Scientist: The target is a bacterial polymerase beta nucleotidyltransferase domain-containing protein, or possibly one domain of it. The site spans helices and loops, and the binder is an antibody Fv.

Target: MNLQQVDSILSKELTKANLKEYIVEQLSQEPEVEKVIIFGSFLKSNTPNDIDIAIFQNSCQTYLALALKYRKLLRPLYSFFPIDVIPLRLDAQGSFINEIKAGEVIYEK

Starting binder: VH: QITLKESGPTLVKPTQTLTLTCTFSGFSSDDWLSVDSWIRQPPGKALEWLASISSFESKSYNPSLKSRLTVTKDTSKNQVVLTMTNMDPVDTATYYCARKEGINKYYWGQGTLVTVSS VL: DIQMTQSPSSLSTSVGDRVTITCRASQDTLDFFAWYQQKPGKAPKLLIYDISTLQSGVASRFSGSGSGTDFTFTISSLQPEDVATYFCQQHLGMLWTFGQGTKLEIK

In silico complex, binder last:
């Protein structure tokens, strides 16, 4: 790994950190949001194609209503790349949930 | 505020490869999330998007030109580089680089005219 | 791929007149839609982003509207300095598409 490759990796990590901070700022304002986890290729790739965001929340709203709300809050980022938001109940279970929980917790109330 | 400047050859012969560099100078607090794009405009004609590269170095290309284009980014030099192979006289145009940062920051370079002729 | 069809291709009108330019996208742009002004020999200048939001420093006589695939750009009262070519643009994700442009002149 040469110096140029190291600089590129560090620049991408700083960009990811700023992006995570922005996501937390937008989502943590919503009172039902309890925990936010980023998972999938964003964490593992040097050139991620999208951001997968799991949002654990305690409201009575439908999956679609929450997904639309959270997508609207993060809308400015969509001009830069796709974002997948996945609203989840606090008691969600399953193999997909296990994959999500292995991701990075960026916010927890 | 930042300034963008395109640099590279102004005359290229048919079949040669064009390499253009966009150099960014100045300061912006929103540069952590950006898309840098190359756009060309033949004399008197419409703008044509060529390629884009993000802060993550994700890339996108105009599908009709994809096989001829490569875009790269060097954050240590504040540069974005476009390579376009197999140039032809129909590729004569003003080439612009542009950057979108955050919600509402858009910047364009002044453009550089590239003429392709024997 | 999203294609942009802009009309009219040219327009000649009088100072003080209302100018209307339309743009149709082949697919929903999810509101990532902008209007640019370009004067001869100059780079394009952003006037309006997110369909209807005026860029800082842009005169209030310029406005944009529309949704989905159909968009309209309006100059409420044409001024001599508005002679230029106008372009619509979509920028969903990292894929940019421009309209073919409308050349605006004063008779």
């Amino acid at each position: 790994m040469n110096l140029q490759q190291v600089d590129s990796i560090l620049s991408k990590e700083l960009t990811k950190a700023n992006l995570k901070e922005y996501i937390v700022e937008q989502l943590s304002q919503e009172p039902e949001v309890e925990k936010v986890i980023i998972f999938g290729s964003f964490l593992k790739s040097n050139t991620p194609n999208d951001i997968d965001i799991a949002i654990f929340q305690n409201s009575c709203q439908t999956y679609l209503a929450l997904a639309l709300k959270y997508r609207k809050l993060l809308r400015p980022l969509y001009s830069f790349f796709p974002i997948d938001v996945i609203p989840l109940r606090l008691d969600a279970q399953g193999s997909f949930i296990n994959e999500i929980k292995a991701g990075e917790v960026i916010y927890e109330k | 505020q930042i300034t963008l400047k395109e640099s590279g050859p102004t005359l290229v012969k048919p079949t040669q490869t064009l390499t253009l560099t966009c150099t960014f100078s100045g300061f912006s607090s929103d540069d952590w999330l950006s898309v840098d794009s190359w756009i060309r405009q033949p004399p008197g004609k419409a703008l044509e998007w060529l390629a884009s590269i993000s802060s993550f170095e994700s890339k996108s290309y105009n599908p009709s030109l994809k096989s001829r284009l490569t875009v790269t980014k060097d954050t240590s030099k504040n540069q974005v580089v476009l390579t376009m192979t197999n140039m032809d006289p129909v590729d004569t145009a003003t080439y612009y680089c542009a950057r979108k940062e955050g919600i509402n920051k858009y910047y364009w370079g002044q453009g550089t005219l590239v003429t392709v002729s024997s | 791929d999203i294609q942009m069809t802009q009309s009219p291709s040219s327009l000649s009108t009088s100072v003080g007149d209302r100018v209307t330019i339309t743009c149709r996208a082949s697919q929903d742009t999810l509101d990532f839609f902008a209007w640019y002004q370009q004067k001869p020999g100059k780079a394009p200048k952003l006037l309006i982003y997110d369909i209807s939001t005026l860029q800082s420093g842009v005169a209030s006589r310029f406005s944009g509207s529309g949704s989905g695939t159909d968009f309209t750009f309006t100059i409420s009262s044409l001024q001599p300095e508005d002679v230029a070519t106008y372009f619509c643009q979509q920028h969903l994700g990292m894929l940019w598409t421009f309209g073919q442009g409308t050349k605006l002149e004063i008779k």

Colleague: Every structure and outcome here comes from prediction rather than measurement. Numbering is sequential along each chain. Binder residues are marked heavy or light, and the rest belong to the target.

Scientist: The starting binder has no reliable placement on the target, so no contacts can be assigned. What does heavy G102L, in CDR-H3, do?

Colleague: It brings a large predicted gain and becomes the parent sequence. The leucine nestles against Y22, P76, L77 and F80. It probably anchors the loop on this hydrophobic patch, where glycine has no side chain to offer.

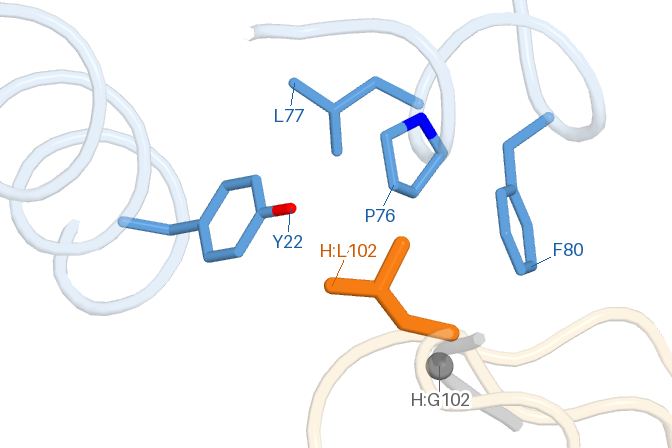
Heavy G102L beside Y22, P76, L77 and F80, with the old residue gray, the new one orange and the target blue. The close-ups each come from a single predicted structure, whose polar contacts are dashed; some don't hold up in repeat predictions, and the text doesn't count them.

Scientist: Heavy W32, in CDR-H1, lies against N18, L19 and Y22. What about heavy W32R?

Colleague: That is predicted to be harmful. Arginine only grazes S11, L14, T15 and N18, and heavy E57 loses a hydrogen bond to S8. A flexible, charged side chain seems a poor substitute for a broad ring here.

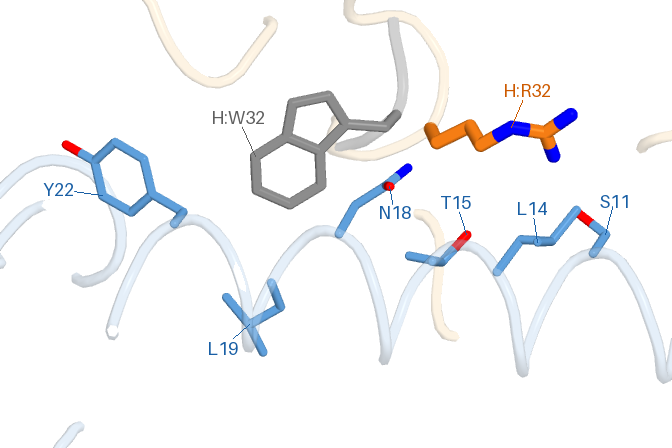
Heavy W32R with target S11, L14, T15, N18, L19 and Y22.

Scientist: How does heavy S58I + light F32Y fare? The CDR-H2 serine hydrogen-bonds to the P48 backbone, and the CDR-L1 phenylalanine touches R75, Y78 and S79.

Colleague: The predicted loss is large. Isoleucine meets P48, F81 and P82, and tyrosine bonds to the R75 backbone, but the binder shifts. Despite added contacts with F81, heavy W32 leaves L19, and heavy E57 loses its S8 bond and K12 packing. Neither edit can be blamed alone.

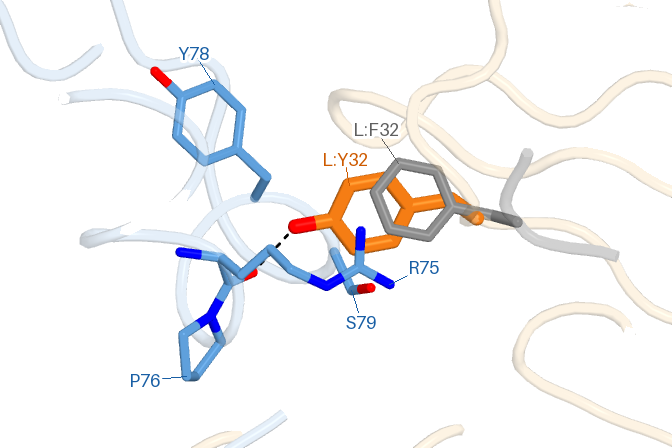
Light F32Y with target R75, P76, Y78 and S79.

Scientist: Heavy E57, in CDR-H2, forms a salt bridge with K12 as well as that S8 bond. What happens with heavy E57N?

Colleague: It is predicted to be strongly deleterious. Asparagine hardly reaches K12, probably because it is both shorter and uncharged.

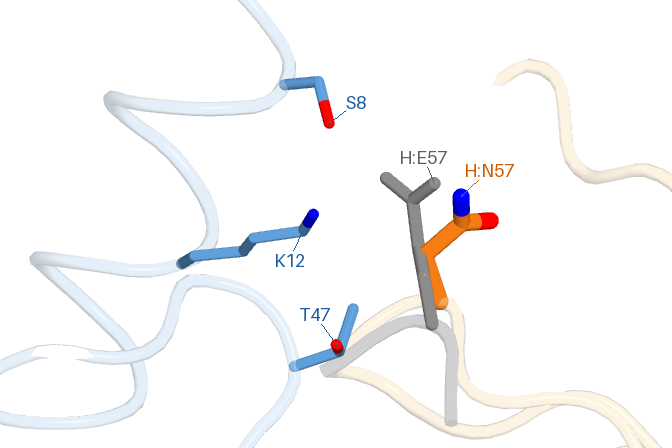
Heavy E57N with target S8, K12 and T47.

Scientist: And heavy W32F, replacing the tryptophan on N18, L19 and Y22?

Colleague: That candidate is predicted to be neutral, so tryptophan stays. Phenylalanine covers the same residues, suggesting that a smaller aromatic ring suffices.

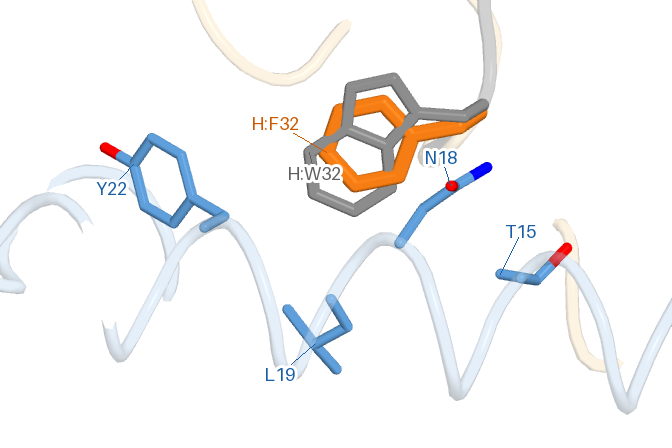
Heavy W32F with target T15, N18, L19 and Y22.

Scientist: In CDR-L3, light G93 skims Y78, S79 and F80, while light M94 skims S79 and F80. What comes of light G93N + light M94R?

Colleague: A predicted gain, and both enter the parent sequence. Asparagine makes no consistent contact, while arginine bonds to the Y78 backbone and lies along S79 through P82. Heavy K100 also picks up S79 and F80. Arginine's reach and hydrogen-bond donors may suit this stretch, but the edits' contributions cannot be separated.

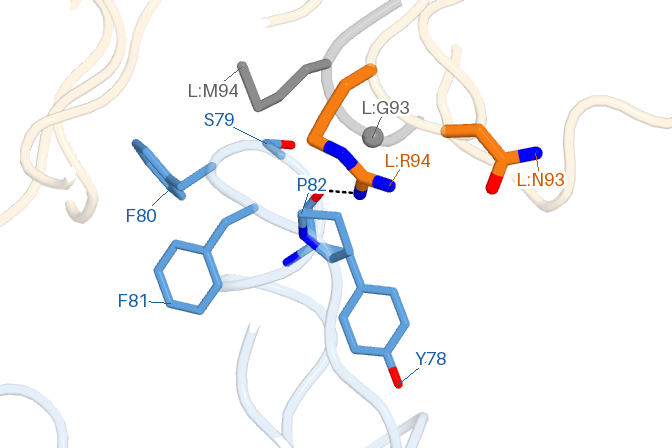
Light G93N + light M94R beside target Y78 through P82, with the old binder overlaid on the new pose.

Scientist: Heavy S58 now only brushes P48, N49 and F80 through P82. Does heavy S58G matter?

Colleague: It is predicted to be harmless, but is not kept. Glycine has no lasting contact, so the serine apparently contributes little in this parent sequence.

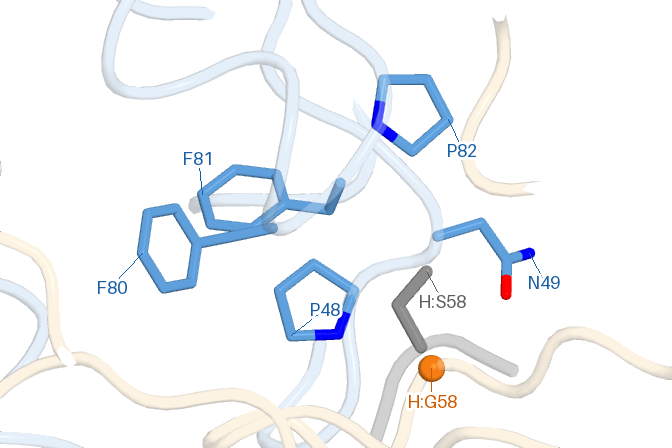
Heavy S58G with target P48, N49, F80, F81 and P82.

Scientist: Heavy F56, in CDR-H2, contacts T15, K16, L19, F42, P48 and F81. What about heavy F56L?

Colleague: This edit is predicted to be beneficial and is carried forward. Leucine keeps T15, K16, P48 and F81, gives up L19 and F42, and adds K12. A smaller, branched hydrophobic side chain may fit better between the helix and loops.

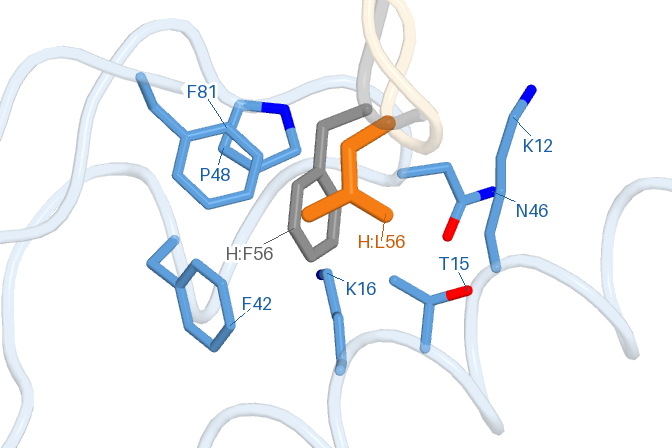
Heavy F56L with target K12, T15, K16, F42, P48 and F81.

Scientist: Consider heavy L33P + heavy E57D. The CDR-H1 leucine rests on F80 and F81, while the glutamate pairs with K12 and touches T47.

Colleague: Together they give a large predicted loss. Aspartate retains the salt bridge and T47, but proline contacts L19 instead. Heavy W32 loses L19 and Y22, although heavy D31 gains L14 and N18. Proline may reshape the loop, though the shorter acid could also contribute.

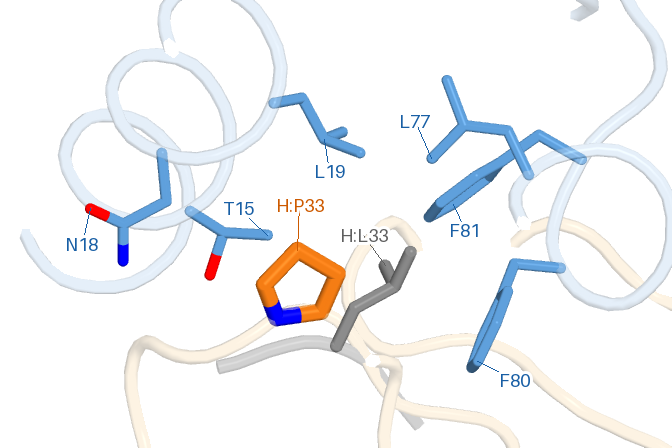
Heavy L33P with target T15, N18, L19, L77, F80 and F81.

Scientist: Heavy K100, in CDR-H3, hydrogen-bonds to S79 and leans on F80. How does heavy K100L do?

Colleague: It is predicted to be deleterious. Leucine keeps F80 but loses the S79 bond, and light R94 loses its bond to Y78. Perhaps the branched shape disturbs the neighboring loop.

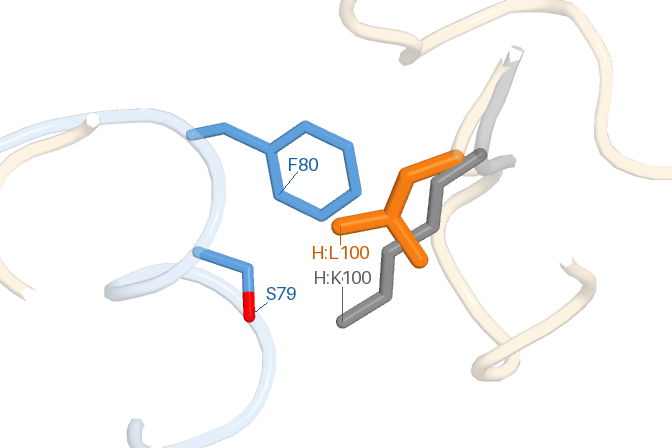
Heavy K100L with target S79 and F80.

Scientist: And heavy K100M, at that same lysine beside S79 and F80?

Colleague: Methionine is predicted to be neutral, and lysine stays. It too keeps F80 without the S79 bond, while light H91 gains packing against S79 and light L30 loses a backbone bond to R75. A long, unbranched shape may therefore matter more than charge here.

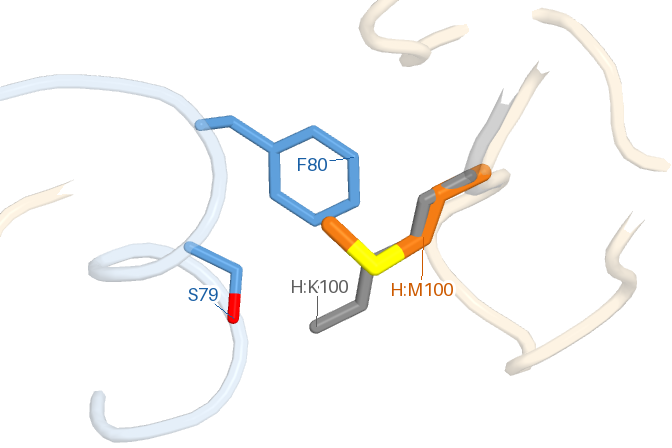
Heavy K100M with target S79 and F80.

Scientist: Light D31, in CDR-L1, bonds to R75 through its own backbone. What does light D31S do?

Colleague: It is predicted to be very harmful, leaving the binder without a dependable placement. The old contact does not explain this, since serine has the same backbone.

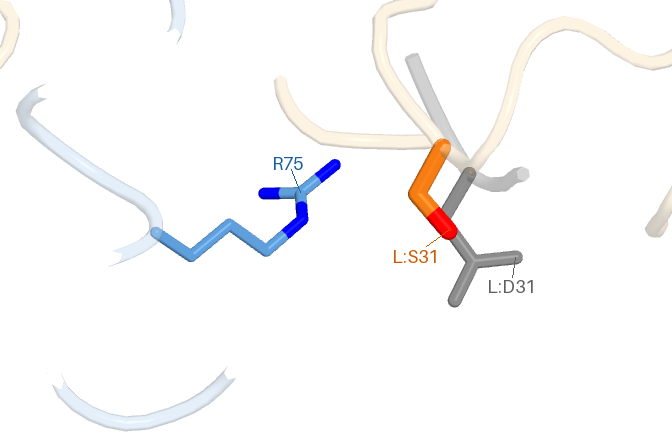
Light D31S with target R75.

Scientist: What about heavy E57Q, where glutamate pairs with K12 and touches T47?

Colleague: That gives a predicted loss. Glutamine still lies against K12, but the salt bridge and T47 contact disappear, and heavy L56 loses K12. Because the length is preserved, the charge appears important. The larger loss with asparagine, in an earlier parent sequence, suggests that reach counts too.

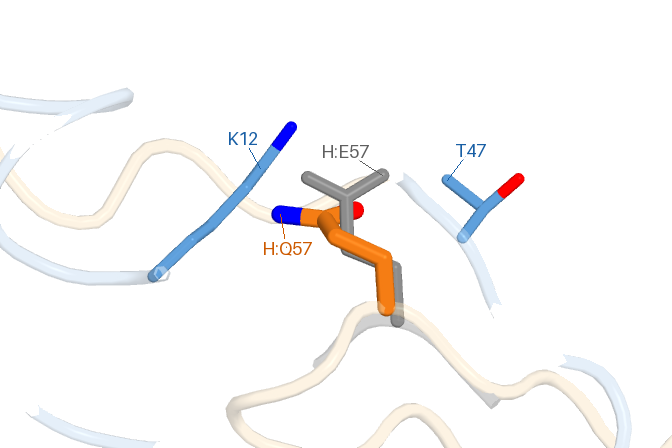
Heavy E57Q with target K12 and T47.

Scientist: Light F32 now sits against R75 and Y78. How does light F32L fare?

Colleague: It is predicted to be helpful and joins the parent sequence. Leucine keeps both contacts, light L30 and light L92 gain Y78, and heavy S58 bonds to the P48 backbone. Heavy K100 gives up its S79 bond and F80 contact, and light D31 its R75 bond. Less bulk may let the light loops close around Y78.

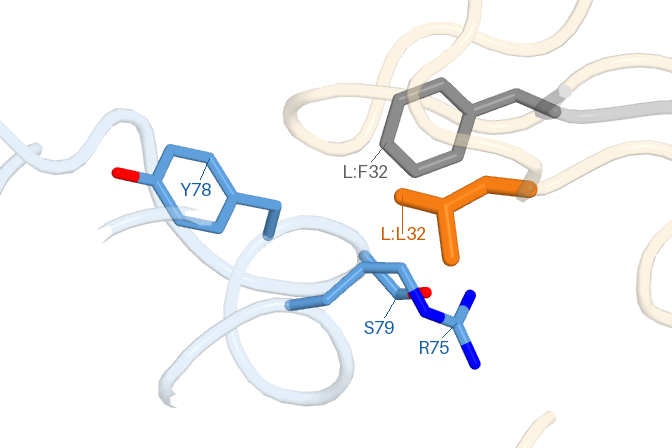
Light F32L with target R75, Y78 and S79.

Scientist: With heavy S58 bonded to the P48 backbone again, what does heavy S58R bring?

Colleague: A predicted loss. Arginine bonds to N49 instead. Contacts with L77 and R75 appear elsewhere, but heavy L56 loses K16 and F81, and heavy K100 loses S79. The long side chain probably displaces useful packing.

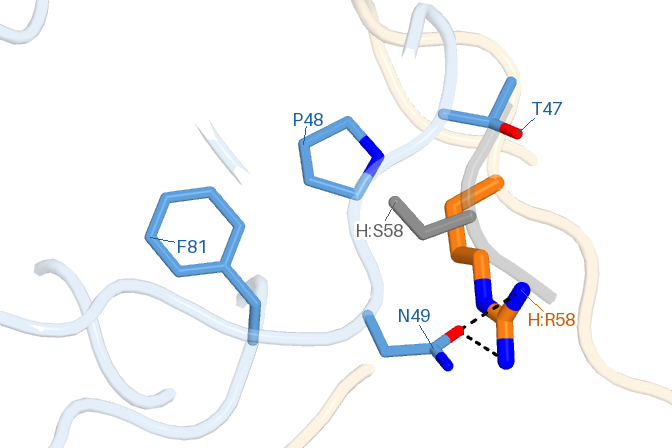
Heavy S58R with target T47, P48, N49 and F81.

Scientist: Light D31 now only grazes R75. What about light D31G?

Colleague: It is predicted to be neutral, and aspartate stays. Glycine grazes R75 too, so the acid seems dispensable here. The serine candidate has a different parent sequence, and its result remains unexplained.

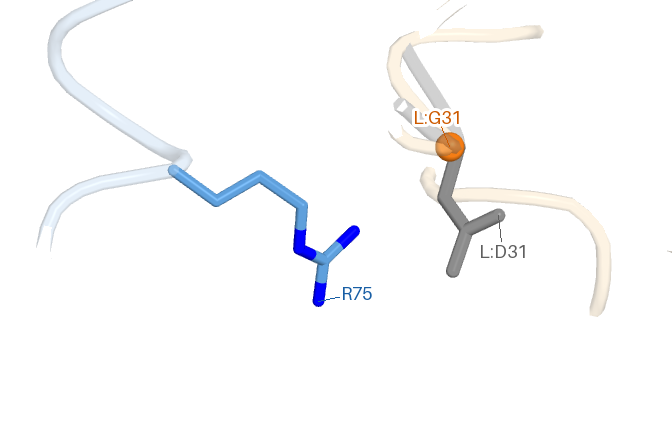
Light D31G with target R75.

Scientist: Take heavy V35E + light N93F. The CDR-H1 valine touches F80, while the asparagine now touches P82 and shares a backbone-to-backbone bond with Y78.

Colleague: The pair is predicted to be strongly deleterious. Glutamate still touches F80, and phenylalanine adds packing against Y78 and F81 and a backbone bond with S79. Among other shifts, light L30 loses its R75 bond and light H91 its S79 bond. Burying a charge against F80 may be costly, but neither edit is isolated.

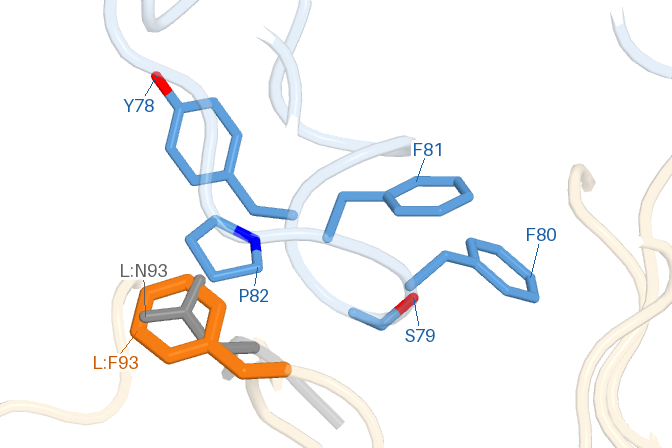
Light N93F with target Y78 through P82.

Scientist: Heavy S54, in CDR-H2, makes faint contact with F81. What happens with heavy S54F?

Colleague: That candidate is predicted to be harmful. The ring reaches F80, and contacts with L77 and N49 form elsewhere, but heavy K100 loses S79 and light R94 loses its backbone bond with S79. The added bulk may crowd this region.

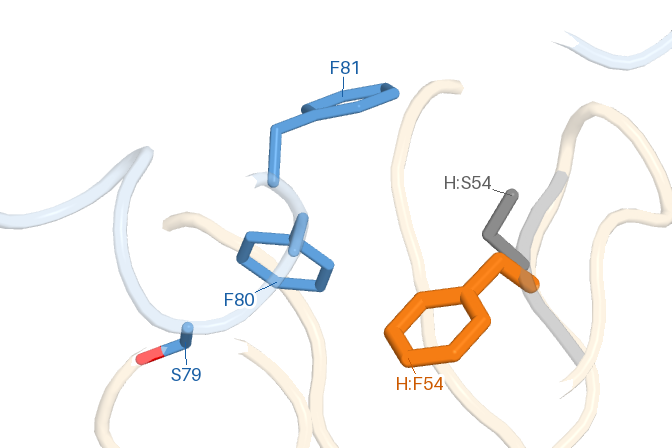
Heavy S54F with target S79, F80 and F81.

Scientist: Which design comes out best overall?

Colleague: The one carrying heavy F56L + heavy G102L + light F32L + light G93N + light M94R. It shows a large predicted gain over the start, with a confidently modelled interface.

Final binder: VH: QITLKESGPTLVKPTQTLTLTCTFSGFSSDDWLSVDSWIRQPPGKALEWLASISSLESKSYNPSLKSRLTVTKDTSKNQVVLTMTNMDPVDTATYYCARKELINKYYWGQGTLVTVSS VL: DIQMTQSPSSLSTSVGDRVTITCRASQDTLDLFAWYQQKPGKAPKLLIYDISTLQSGVASRFSGSGSGTDFTFTISSLQPEDVATYFCQQHLNRLWTFGQGTKLEIK

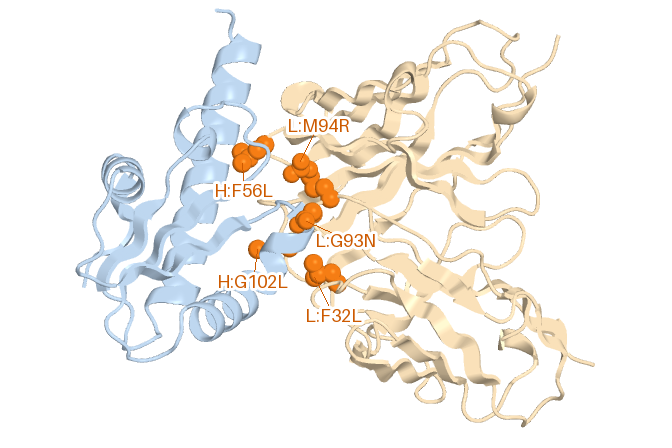
The final complex, with the target pale blue, the binder pale orange and side chains that differ from the start as orange spheres.

Scientist: So what does this target want from a binder?

Colleague: The predictions favor a hydrophobic center of moderately sized side chains. Heavy L102 covers Y22, P76 and F80, supported around F80 by heavy L33 and heavy V35. Heavy position 32 favors an aromatic ring against N18, L19 and Y22, whereas leucine is preferred to phenylalanine at heavy 56 and light 32.

Around that center, they favor glutamate at heavy 57 for K12, a small residue at heavy 54 and heavy 58, and a long, unbranched one at heavy 100. Light N93 and light R94 together engage the target backbone from Y78 to F80, with the arginine also reaching the N49 backbone. Light D50 pairs with R75 and light H91 bonds to S79, though no candidate varies them.

The predictions argue against arginine at heavy 32, removing the charge at heavy 57, bulk at heavy 54 or heavy 58, and leucine at heavy 100. Serine at light 31 warrants caution, as do proline at heavy 33 and glutamate at heavy 35, though those two appear only in paired edits.